# An antibody Fv against a STAS domain-containing protein

The starting design is an antibody Fv with no reliably predicted position on its target, a STAS domain-containing protein from Promicromonosporaceae.

Target: MTGAAPRPCERETGMRQRGDVHVEQGGALWVMEGEIDNAVRERREAQLRDAAAGRRITVDLTRVTFMDSGGLRLLYHAAEHSPEPPVLRGVPHHVAERLDVAGATTMFVVVPRESSQG

Starting design: VH: EVQLVESGGGVVQPGRSLRLSCAASGFKYDIYHPHWVRQAPGKGLEWVAVIGYFSGDKYYADSVKGRFTISRDNSKSTLYLQMNNLRAEDTAVYYCARQPLRLPDEPEPSNNAFQYWGQGTLVTVSS VL: QSVLTQPPSVSAAPGQKVTISCSGSSSEFGRYYFSWYQQLPGTAPKLLIYDNNKRSSGIPDRFSGSKSGTSATLGITGLQTGDEADYYCGTYDYTANQFVFGGGTKLTVL

All structures and binding outcomes here are predictions, with no measurements behind them. HC and LC mark the antibody's heavy and light chains, and unprefixed residues are the target's. Numbering runs sequentially along each chain.

## The CDR loops

The first design changes HC Y53D, HC L103Y and LC N97L, at positions with no assignable contacts. The complex is predicted to be less stable than the start. Its placement stays uncertain, so contacts cannot say why.

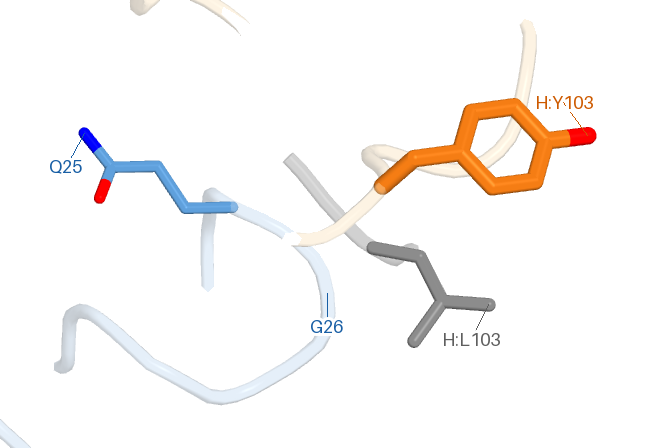
HC L103Y near Q25 and G26, with the old binder laid onto the new pose (old side chain gray, new orange, target blue). Dashes in these pictures mark polar contacts in a single prediction; only those that persist from model to model count as bonds in the text.

Again from the unplaced start come HC S55T, HC D57E and HC P104A. Predicted binding improves greatly, and all three carry forward. HC T55 rests against helical Y76, H77 and E80, hydrogen-bonds to E80, and bonds through its backbone to R73 and E80. HC E57 forms salt bridges with R49 and R73 and touches H77, though it lies near like-charged E45. HC A104 nestles against P85, F108 and V109 and makes a backbone-to-backbone hydrogen bond with T106. Glutamate's reach, threonine's methyl and the amide hydrogen that proline lacks may each help.

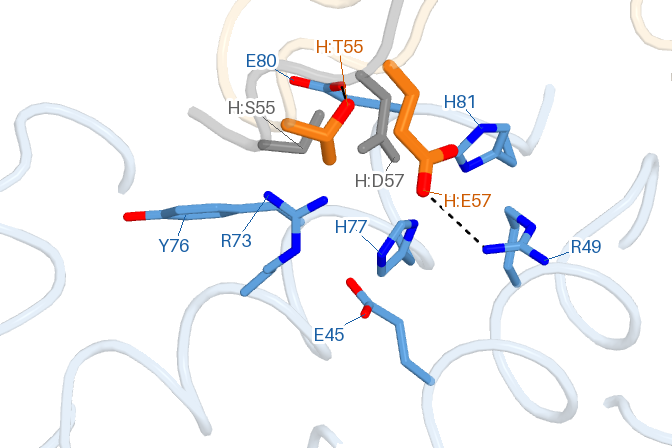
HC D57E and HC S55T among E45, R49, R73, Y76, H77 and E80.

## CDR-H2 and the helical face

Next come HC T55W and HC E57H, at those helix contacts, and HC L101Y, where leucine touches M107. Predicted recognition is far poorer than for the best design so far. No dependable pose remains; added bulk and the lost negative charge are plausible causes.

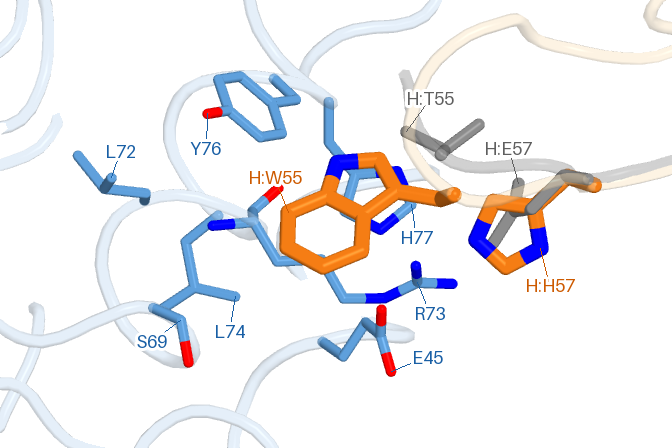
HC T55W and HC E57H, laid onto the earlier pose, near R73, Y76 and H77.

HC F54 lies against Y76, target A104 and M107, HC Y59 hydrogen-bonds to H81, and HC N111 to the S82 backbone. With HC F54H, HC Y59W and HC N111F, the modelled complex appears far less stable. It cannot be placed reliably, though histidine may be too polar for that hydrophobic patch.

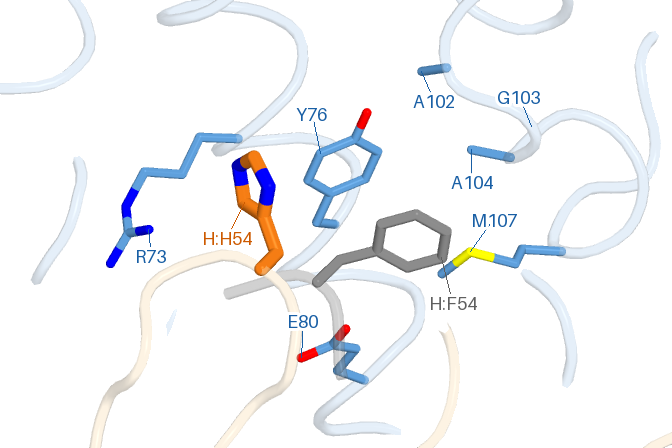
HC F54H, laid onto the earlier pose, near Y76, target A104 and M107.

HC F54Y and HC Y59Q revisit two of those contacts, alongside HC H33F, where histidine touches E80. Computed binding suffers badly. Without a trustworthy pose, the contacts offer no explanation.

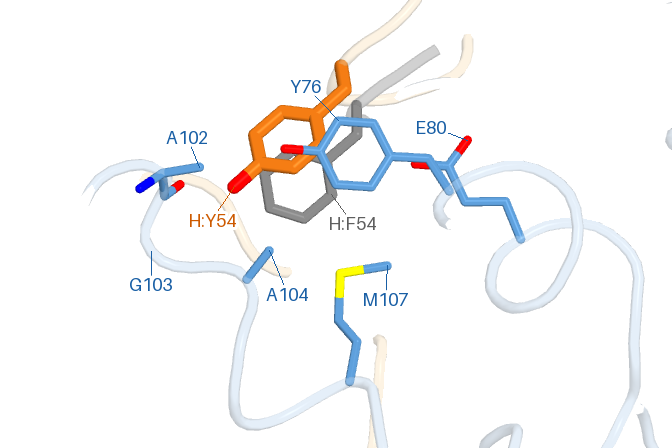
HC F54Y, laid onto the earlier pose, near Y76, E80 and M107.

HC E57D and HC A104P restore the starting residues at the salt bridges and the T106 backbone bond, while HC P34D alters a position without steady contact. Predicted recognition is much poorer. HC D57 keeps both bridges but leaves H77, HC D34 and HC P104 make no lasting contact, and HC R102 moves from P83 and P85 to T106. Proline probably disrupts the CDR-H3 fit, although the other changes may contribute.

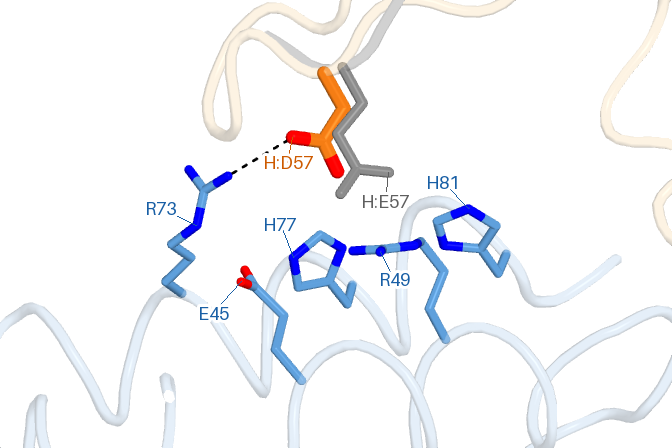
HC E57D with R49, R73 and H77.

HC H33R, HC T55E and HC N111I replace residues touching E80, the helix and the S82 backbone, respectively. The computed complex appears less stable. HC R33 bonds to the E80 backbone, but HC E55 only grazes R73, HC I111 loses the S82 bond, and HC E57 loses its R73 bridge. Glutamate likely fits poorly in threonine's place beside acidic E80.

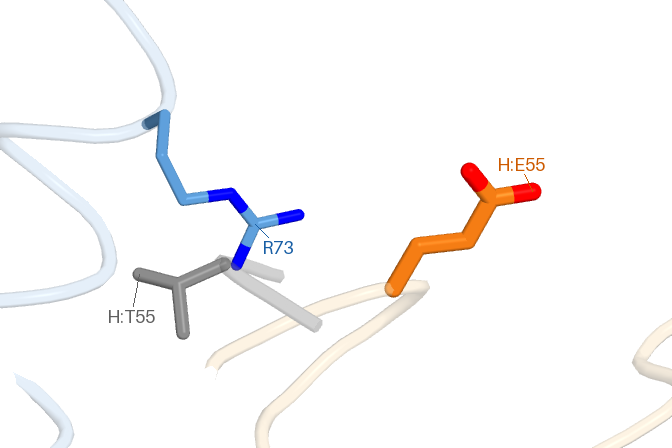
HC T55E near R73, with the old binder laid onto the new pose.

HC T55D and HC N111G alter the same helix and S82 contacts, with HC L103E replacing a leucine against T106. Predicted binding suffers severely. No clear pose emerges; repulsion from E80 and a looser CDR-H3 are possible reasons.

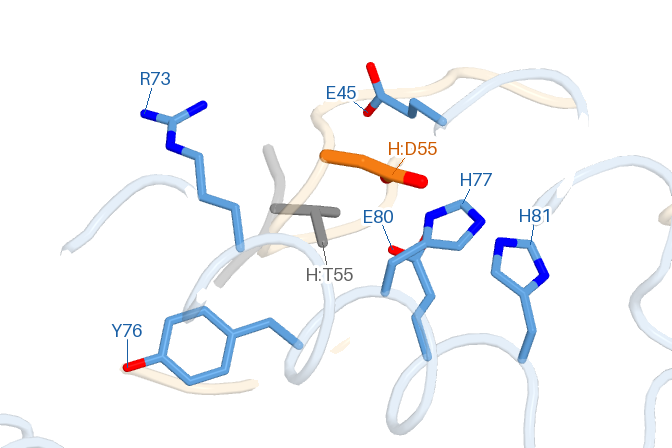
HC T55D among R73, Y76, H77 and E80.

## Around H81 and the neighbouring loops

HC Y59F, HC N112Y and LC R31L change residues that respectively bond to H81, brush P83 and bond to the G54 backbone. Modelled recognition is far poorer. The antibody shifts: HC F59 merely leans on H81, LC L31 skims G54, HC Y112 has no steady partner, and HC E57 loses its R73 bridge. The two lost hydrogen bonds may have helped orient it.

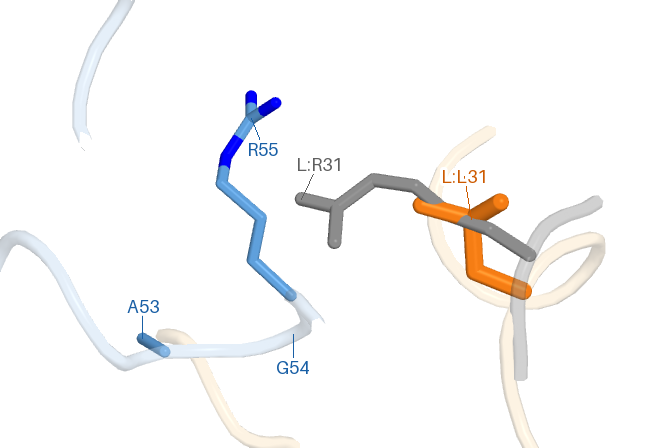
LC R31L beside A53, G54 and R55.

HC T55S trims the threonine on the helix, while HC Y59H and LC N97S replace residues that bond to and brush H81, respectively. The predicted complex is far less stable. Its pose is unresolved, as it was with serine in the starting design. Threonine's methyl may matter, but this design does not isolate it.

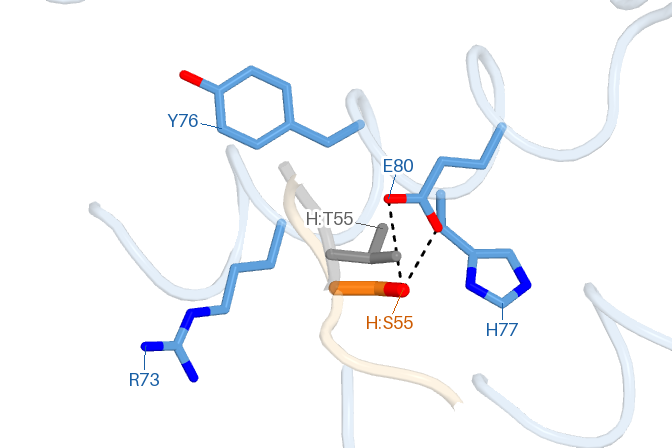
HC T55S with R73, Y76, H77 and E80.

Next are HC D30S, HC I31N and HC G52F. The aspartate has no steady contact, the isoleucine grazes G103, T106 and M107, and the glycine just reaches E80. Predicted binding improves, making this the best design so far, and all three carry forward. HC F52 lies against E80 and H81, while HC S30 and HC N31 make little or no contact. The HC Y53 backbone gains a bond to E80, and HC E57 gains one to H77 while leaving E45 and giving up its R73 bridge. The ring plausibly fills empty space, though it is never tested alone.

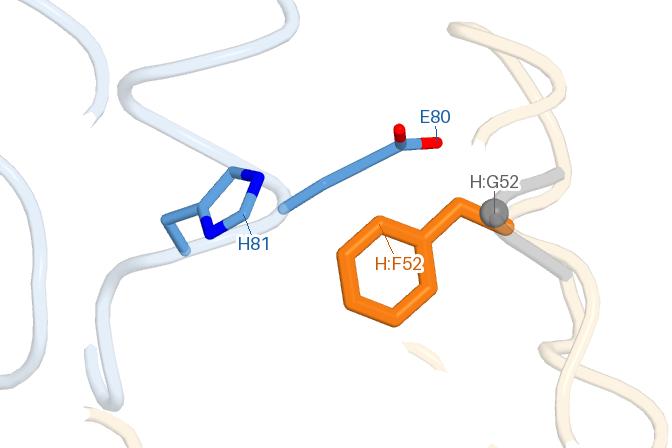
HC G52F with E80 and H81.

## The patch between Y76 and M107

HC F54 now touches Y76, E80, G103, target A104 and M107. HC F54L comes with HC D105N, at a T106 contact, and HC Q115D, where there is no steady contact. Computed recognition is poorer than for the best design so far. Leucine keeps only Y76 and E80, HC N105 scarcely reaches T106, and HC R102 loses a salt bridge with E84. Reduced packing and the lost bridge could both matter.

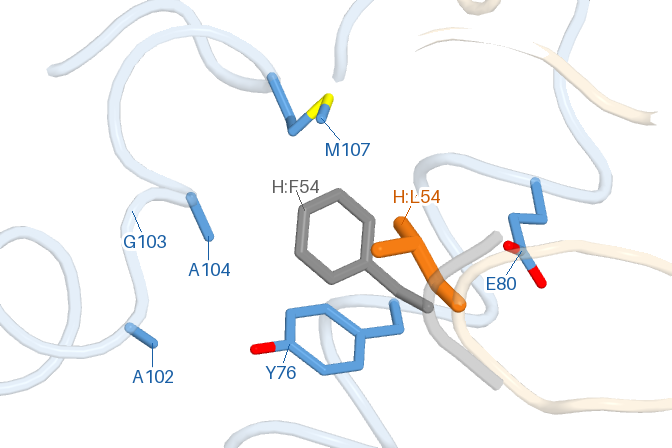
HC F54L with Y76, E80, G103, target A104 and M107.

HC F54L returns with HC Y53A, where the backbone bonds to E80, and HC P109S, where proline has no lasting contact. The modelled complex appears far less stable. With no reliable pose the cause is unclear, though tyrosine or proline may support loop shape.

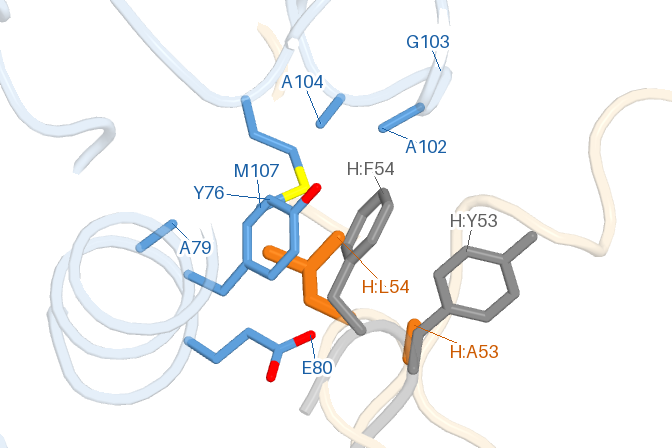
HC F54L and HC Y53A, laid onto the earlier pose, near Y76, A79, E80 and M107.

HC F54L is also combined with LC E28L, at a position without steady contact, and LC N97S, where asparagine now hydrogen-bonds to H81. Predicted binding suffers. Leucine holds Y76, E80 and M107 but misses G103 and target A104, LC S97 only brushes H81, and LC L28 stays unengaged. Leucine seems too small for the patch, although the lost H81 bond may also count.

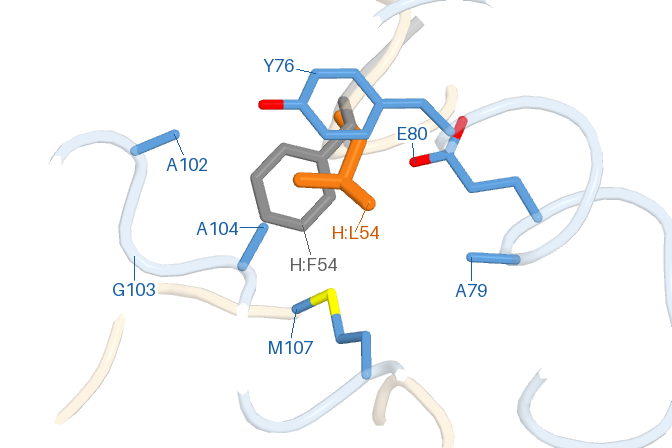
HC F54L near Y76, E80, G103, target A104 and M107.

## The whole interface

The best design overall carries HC D30S, HC I31N, HC G52F, HC S55T, HC D57E and HC P104A. It is predicted to bind far better than the start, with a confidently modelled interface.

Final design: VH: EVQLVESGGGVVQPGRSLRLSCAASGFKYSNYHPHWVRQAPGKGLEWVAVIFYFTGEKYYADSVKGRFTISRDNSKSTLYLQMNNLRAEDTAVYYCARQPLRLADEPEPSNNAFQYWGQGTLVTVSS VL: QSVLTQPPSVSAAPGQKVTISCSGSSSEFGRYYFSWYQQLPGTAPKLLIYDNNKRSSGIPDRFSGSKSGTSATLGITGLQTGDEADYYCGTYDYTANQFVFGGGTKLTVL

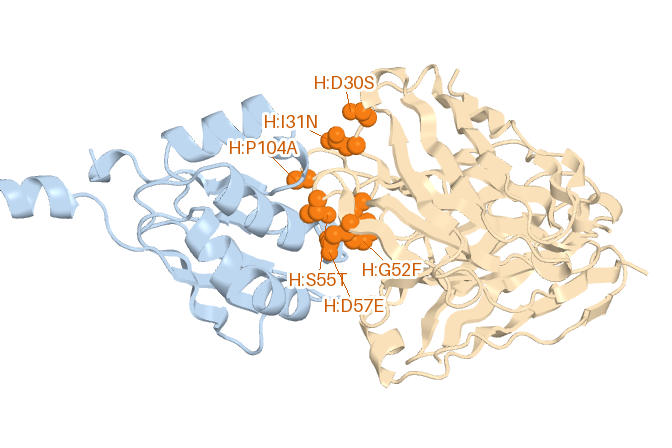
The final complex, target pale blue and binder pale orange, with side chains that differ from the start as orange spheres.

The predictions favor a CDR-H2 fitted closely to the helix from R73 to H81: phenylalanine at HC 52 over E80 and H81, phenylalanine at HC 54 between Y76 and M107, compact threonine at HC 55, and glutamate at HC 57 reaching R49 and H77. In CDR-H3 they favor small HC A104, its backbone free to bond with T106, and positive HC R102 beside E84. Aromatic HC Y59, LC Y33 and LC Y94 cover the stretch from H81 to E84, while polar HC N111, LC R31 and LC N97 bond to S82, G54 and H81.

Because changes come in groups, each preference is an inference. On that footing, the predictions argue against proline at HC 104, acidic, bulky or smaller residues at HC 55, smaller or more polar ones at HC 54, and replacing HC Y59 or HC N111.